# Nanobody substitutions against a Bacillaceae thioredoxin family protein

The starting design was a nanobody (VHH) that sat against a thioredoxin family protein from Bacillaceae, using all three CDRs and part of its framework to cover a helical surface and the strands beside it.

Target sequence: MKQQLSYLILTSFLLTSGCWATEAVTNYPFENEEEQIITVLFSNNHTIQNESSFYDALLEFQQLYPDYDLPLTIVYEDERDIIQYFEITEFPTLLVIDGQTVELRIEGHHGKEDILNKLNSIVPQQM

Starting design: QVQLQESGGGLVQAGGSLRLSCAASGNLFDLTLMGWYRQAPGKEREFVAAIINSGNTNYADSVKGRFTISRDNAKNTVYLQMNSLKPEDTAVYYCASIDKGYWGQGTQVTVSS

The predicted pose of the binder on its target:
């Protein structure tokens, strides 16, 4: 067999890998400031009824820490590029993001107290 | 700053209907996740319904099929249509901005048998 056929196979494989890899989101998708913390709730219609524990925990967290600003963004299942960027495989999923670093990831169905305990872990210690 | 004010509560017979309103000061479109909660005497506050600014809705199992949450951004108002009311629906109903952590003052709903 000629060496030219080997080159075609290798280049085809590399091009195929590059093509599907370039469809992934490579840039951070949100506009938050480098020192800003945000909360992102990933939601879909099939599991939206499992989200109420997250609502309850977020509301109680605000009562416990009324001066702690933790803005919420909701991302729906049709935002495929954002979902792929954060590798979201379950709904609901709650992320807490500091700058561009995921500090907390809560995937799937959880009880309110479990979610709240995890949220409490992100509150800064006293200065 | 957002202020939330509920109205439309009252006394209703079992099987009846009631429509609650939650008027928000400010642009309701900026309130991403709005909800209704209720607290019966001697019980903890519990989730009833939520609506996202996209129009997607979530309901507690106990009210699914009987209650309908909706929003009217032109009126800065969120509604809870409550049909087929039962005595166990008796509670103070609170409107909340879940994404902002704001609560209304509550409106009493009493369902008599």
């Amino acid at each position: 067999m000629k060496q030219q056929l080997s080159y075609l196979i290798l280049t085809s494989f590399l091009l195929t890998s590059g093509c599907w890899a370039t469809e992934a989101v490579t840039n951070y998708p949100f506009e938050n400031e480098e020192e800003q913390i945000i909360t992102v709730l990933f939601s879909n219609n099939h599991t939206i009824q499992n989200e109420s524990s997250f609502y309850d925990a977020l509301l109680e967290f605000q009562q416990l820490y009324p001066d702690y600003d933790l803005p919420l963004t909701i991302v729906y299942e049709d935002e495929r590029d954002i979902i792929q960027y954060f590798e979201i495989t379950e709904f609901p999923t709650l992320l807490v993001i500091d700058g561009q670093t995921v500090e907390l990831r809560i995937e799937g169905h959880h009880g309110k107290e479990d979610i709240l305990n995890k949220l409490n872990s992100i509150v800064p210690q006293q200065m | 700053q957002v202020q939330l004010q509920e109205s439309g509560g009252g006394l209703v017979q079992a099987g009846g209907s009631l429509r609650l309103s939650c008027a928000a000061s400010g642009n309701l479109f900026d309130l991403t996740l709005m909800g209704w909660y209720r607290q019966a005497p001697g019980k903890e506050r519990e989730f009833v319904a939520a609506i996202i600014n996209s129009g997607n809705t979530n309901y507690a199992d106990s009210v699914k099929g009987r209650f309908t949450i909706s929003r009217d951004n032109a009126k800065n108002t969120v509604y809870l249509q409550m049909n087929s009311l039962k005595p166990e629906d008796t509670a103070v109903y609170y409107c909340a901005s879940i994404d902002k952590g704001y609560w209304g003052q509550g409106t009493q709903v009493t369902v008599s048998s």

Residues are numbered sequentially along each chain, not by an antibody scheme. All structures and effects on binding described here were computed, and none was measured in a laboratory.

On the helical side, binder L33, F47, A50 and I98 gathered around target Y55, while binder Y37, I98 and W103 met target L59. Binder Y37 also hydrogen-bonded to target D56, and binder N58 to the backbone of target I48. On the strands, binder T32, L33 and I52 lay against target I74, and binder D99 against target L72. Binder I52 and S54 touched target Y76, which formed a hydrogen bond with binder N53. Another hydrogen bond joined binder N56 to N45 in a target loop.

## 1. T57Y

T57Y, in CDR2, was predicted to impair binding relative to the starting design. The threonine had only grazed target I48, and the tyrosine made similarly faint contact with target N45. The larger ring found no real partner, although these contacts do not explain why it did worse. The starting design remained the running best.

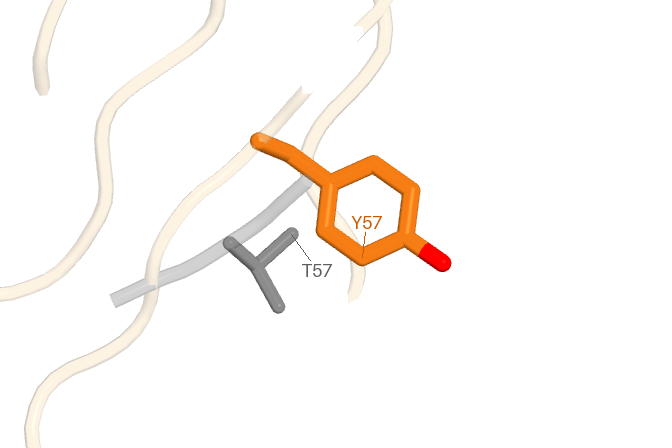
T57Y, with the old side chain in gray and the new one in orange; target residues, blue in close-ups, are too distant to be drawn here. Only one of the repeated predictions is pictured each time, with dashes for its possible hydrogen bonds; only those that persist from model to model count as bonds in the text.

## 2. S54N

Predicted affinity increased with the CDR2 substitution S54N, and this mutant became the running best. Asparagine rested against target Y76 as serine had, and nearby binder N56 gained close contact with target N45. The slightly longer, still neutral side chain may have settled the loop better against this polar edge of the site.

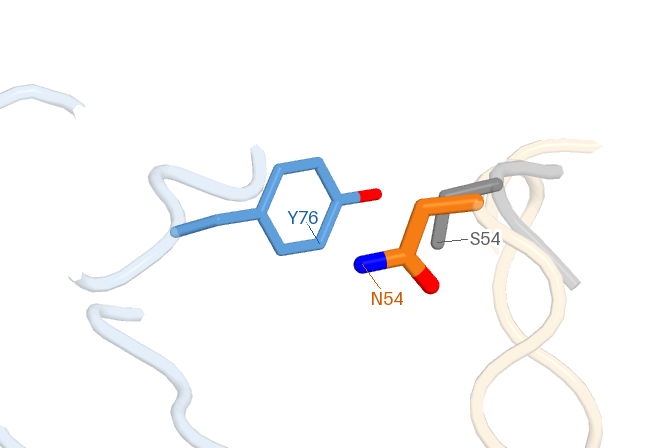
S54N beside target Y76.

## 3. I52F

Added to S54N, the CDR2 substitution I52F was predicted to improve binding. In the running best, isoleucine had touched target I48 and Y76. Phenylalanine kept both and also reached target S43, Y55 and I74. Elsewhere, binder N58 gained a hydrogen bond to target Y55, and binder A96 met target L59. The flat, nonpolar ring probably filled the largely hydrophobic space between helix and strands more completely. S54N+I52F was carried forward as the running best.

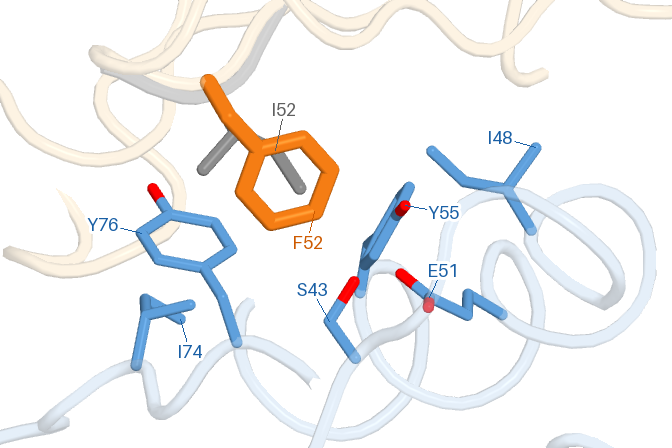
I52F among target S43, I48, E51, Y55, I74 and Y76.

## 4. L33A

The predicted effect of L33A, in CDR1, was strongly negative. Leucine had leaned on target Y55, whereas alanine held no consistent contact with the target, and binder F52 lost touch with target S43. A methyl group was presumably too short to cover the tyrosine ring. The running best kept its leucine.

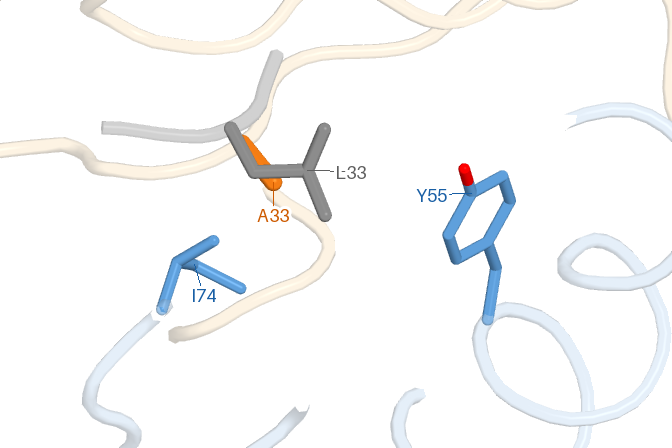
L33A with target Y55 and I74.

## 5. N54D

N54D made the nanobody much less likely to bind, by the model, and was not kept. Aspartate hydrogen-bonded to target Y76 where asparagine had rested against it, and binder N56 also bonded to that tyrosine. However, binder F52 lost target S43 and I48, and binder Y37 fitted less closely against target D56. The two side chains are nearly the same size, so the cost of partly burying a charge may have outweighed the new hydrogen bonds.

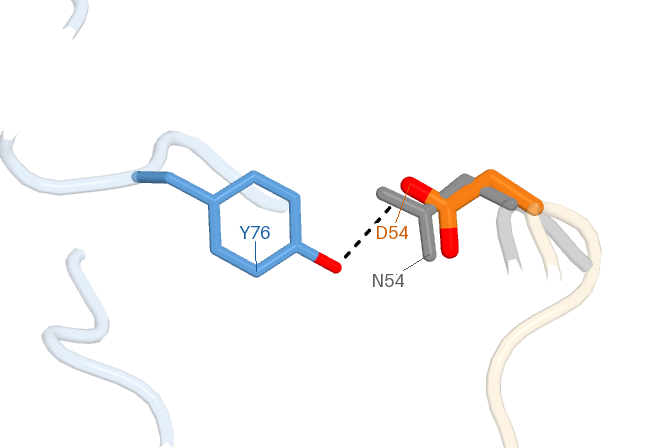
N54D beside target Y76, with the old binder laid onto the new pose.

## 6. L33I

Predicted affinity was essentially unchanged by L33I. The side chain's contact moved from target Y55 to target I74, and the backbone of binder G101 gained a hydrogen bond to target Q62. In exchange, binder Y37, F52 and A96 lost close contact with target D56, S43 and L59, respectively. An aliphatic residue of the same size seemed an adequate replacement, but the running best stayed as it was.

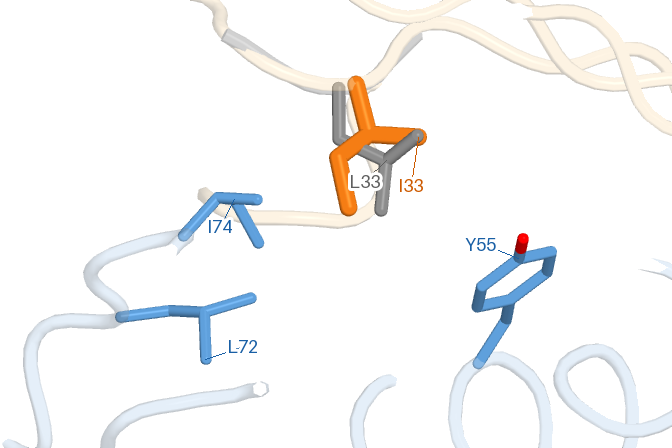
L33I with target Y55, L72 and I74.

## 7. F52V

F52V was expected to hurt binding badly. Of the target residues that phenylalanine had spanned, valine reached only I74, and binder N53 and N54 lost their interactions with target Y76. A new salt bridge between binder K100 and target D69 did not compensate. Hydrophobic character alone appeared insufficient without the reach of the ring.

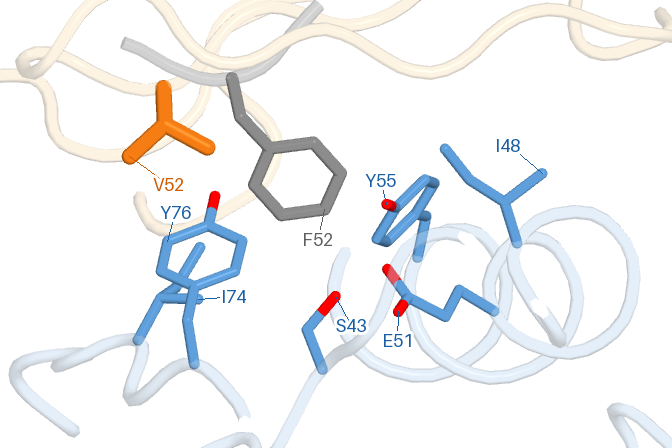
F52V among target S43, I48, E51, Y55, I74 and Y76.

## 8. D99F

With D99F, in CDR3, predicted affinity decreased sharply. Aspartate had touched target L72. Phenylalanine lay against target L58, L72 and I74, and its backbone hydrogen-bonded to target Q62. Binder N54 also gained a hydrogen bond to target Y76, while binder A96 lost target L59. These mostly richer contacts do not explain the result, and the running best retained D99.

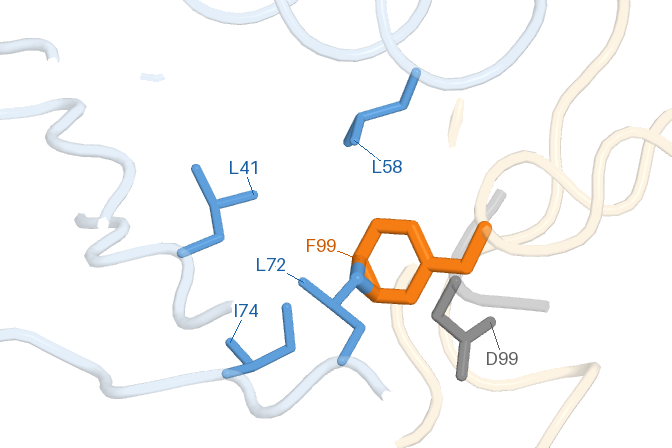
D99F with target L41, L58, L72 and I74.

## 9. L33S

L33S was predicted to impair binding severely. Serine gave up leucine's contact with target Y55 and only brushed target L72, and the nanobody shifted on the target. Binder N58 and D99 found hydrogen bonds to target E51 and the target L72 backbone, respectively, but binder A50 came away from target Y55 and binder F52 from target S43. Together with the alanine and isoleucine mutants, this suggested that position 33 needed nonpolar bulk.

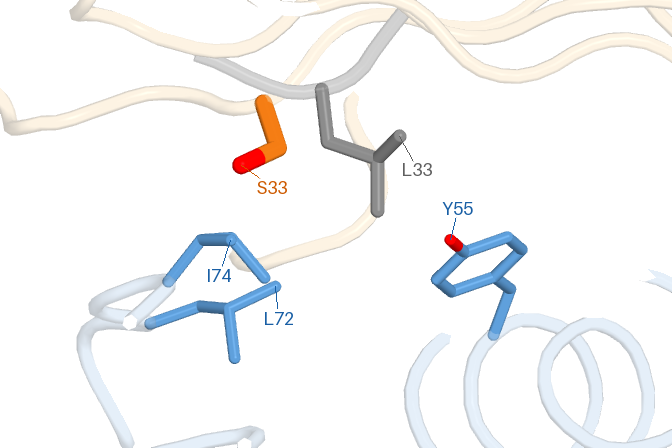
L33S with target Y55, L72 and I74.

## 10. F52N

The F52N mutant was far less likely to bind than the running best, by the model. Asparagine touched and hydrogen-bonded to target Y76 but reached none of the ring's other partners. Binder N58 sat less snugly against target Y55, although binder K64 gained a hydrogen bond to target Q49. A small polar amide was probably a poor match for this mostly nonpolar space.

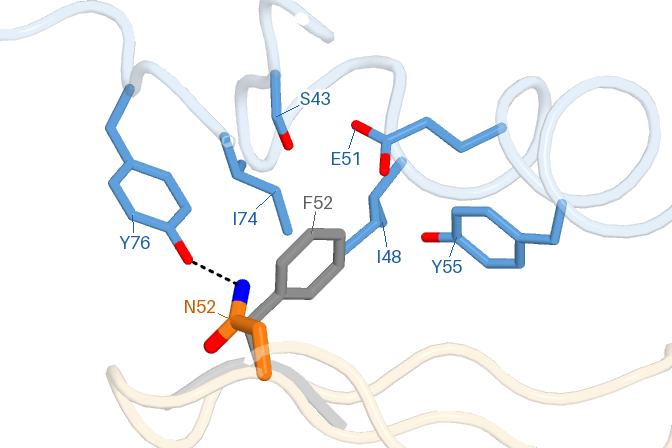
F52N among target S43, I48, E51, Y55, I74 and Y76.

## 11. F52R

F52R had a large negative predicted effect. Arginine stayed against target I48 and Y76, hydrogen-bonded to target S43 and formed a salt bridge with target E51. It left target Y55 and I74, however, and binder N58 also lost its hold on target Y55. The new polar pairings, which must compete with water, apparently could not repay the lost hydrophobic contact.

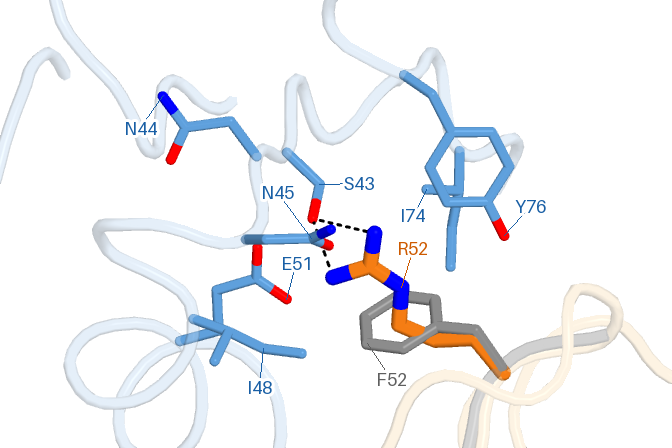
F52R among target S43, N44, N45, I48, E51, I74 and Y76.

## 12. F52A

Predicted affinity decreased steeply with F52A. In place of phenylalanine's broad contact, alanine merely skimmed target I74 and Y76, and the hydrogen bond from binder N53 to target Y76 disappeared. Binder T32 and L33 picked up contacts with target L72, but removing the ring probably left a gap that these could not offset.

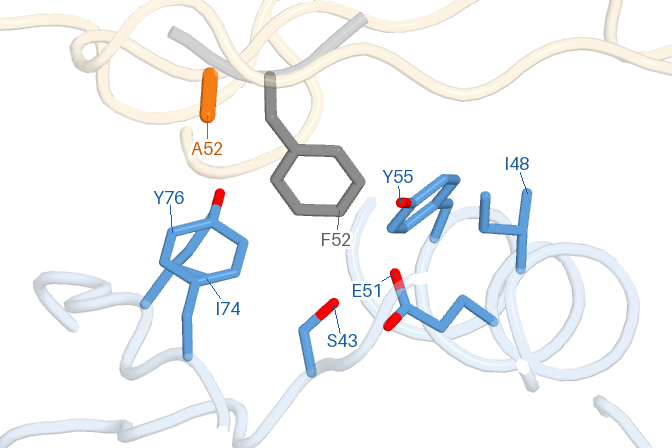
F52A among target S43, I48, E51, Y55, I74 and Y76.

## 13. F52W

F52W was expected to hurt binding greatly. Tryptophan kept target Y55 and I74 but lost target S43, I48 and Y76. Binder N53 and N58 lost their hydrogen bonds to target Y76 and Y55, respectively, while binder N54 gained one to target Y76. The larger ring system may have been unable to sit as phenylalanine did, implying that shape mattered as well as aromatic character. F52 stayed in the running best.

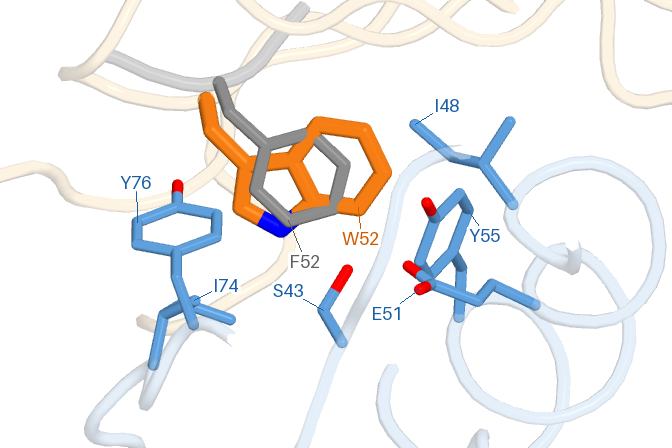
F52W among target S43, I48, E51, Y55, I74 and Y76.

## 14. I98Y

The CDR3 substitution I98Y was predicted to impair binding by a wide margin. Like isoleucine, tyrosine lay against target Y55 and L59, and it added a backbone hydrogen bond to target Q62. Neighbouring binder D99 lost target L72. The bulkier ring may have crowded the loop, but the modest contact changes do not account for so large a decline.

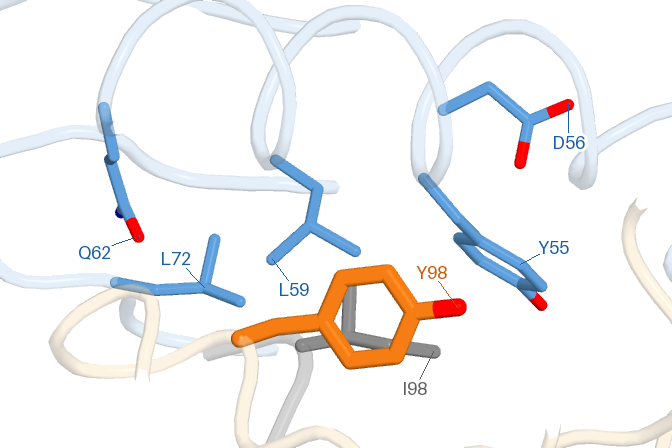
I98Y with target Y55, D56, L59, Q62 and L72.

## 15. N54G

By the model, N54G left the nanobody much less likely to bind. Glycine lost asparagine's contact with target Y76 and made no lasting replacement. Binder F52 came away from target S43 and I48, while binder T32 and L33 gained contact with target L72. Without a side chain here, CDR2 may have been more flexible and less able to hold F52 in place.

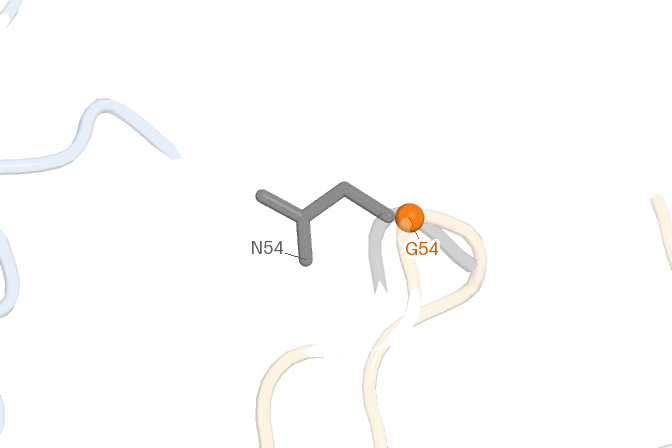
N54G, with the old binder laid onto the new pose and no target residue near enough to be drawn.

## 16. N54F

For N54F, the predicted effect was negative. Phenylalanine still rested against target Y76, and binder N56 gained a hydrogen bond to it, but binder N53 lost its own. Binder F52 also lost target Y55 and Y76. A second ring in this short stretch may have disturbed the seating of the first, and the running best was unchanged.

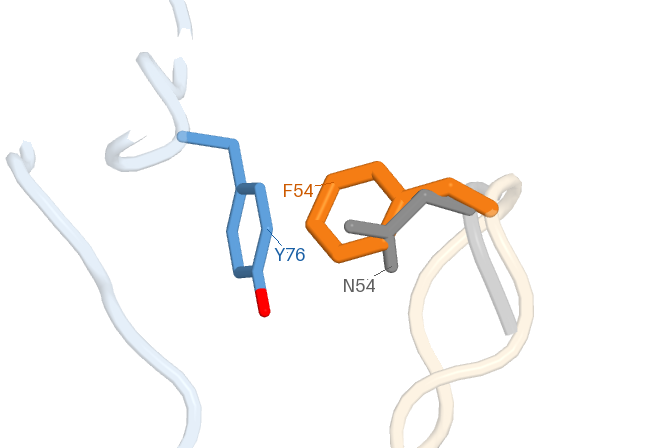
N54F beside target Y76.

## The final design

The best design overall was S54N+I52F. Its predicted binding was far better than that of the starting design, and its interface was modelled with confidence.

Final design: QVQLQESGGGLVQAGGSLRLSCAASGNLFDLTLMGWYRQAPGKEREFVAAIFNNGNTNYADSVKGRFTISRDNAKNTVYLQMNSLKPEDTAVYYCASIDKGYWGQGTQVTVSS

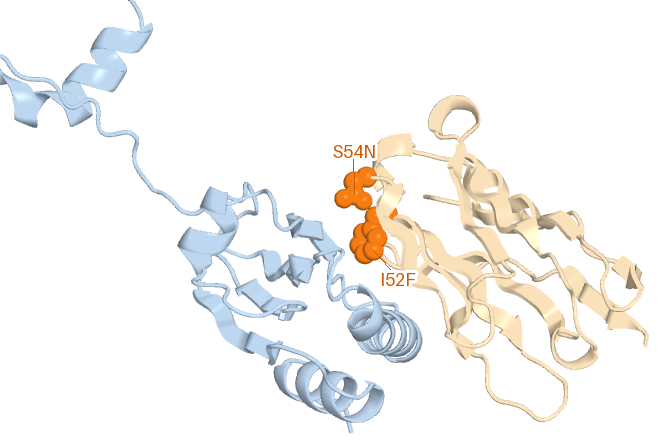
The final complex, with the target in pale blue, the binder in pale orange and the side chains changed by S54N+I52F as orange spheres.

## What this target wants from a binder

The predictions favored a binder that covered target I48, Y55 and L59 on the helical side together with L72, I74 and Y76 on the strands. Phenylalanine at binder position 52 linked these surfaces best. Isoleucine was less favorable, and alanine, valine, asparagine, arginine and tryptophan all fell far below phenylalanine.

At binder position 33, the predictions favored a sizeable aliphatic side chain, with leucine and isoleucine about equal and alanine or serine much poorer. At position 54, beside target Y76, they preferred the neutral, medium-sized asparagine to serine or phenylalanine, and strongly preferred it to aspartate or glycine. They also favored keeping binder T57, I98 and D99 over the single aromatic replacement tried at each.

The final interface also relied on binder Y37, F47, A50, A96 and W103 along the helical surface, T32 against target I74, and N53, N56 and N58 at target Y76, N45 and Y55, respectively. These positions were never varied, so their best side chains remain unknown.

Overall, the predictions favored preserving the fit around binder F52 and target Y55. They argued against trading that fit for extra hydrogen bonds or salt bridges, and against assuming that a larger side chain or a longer set of contacts makes a better design.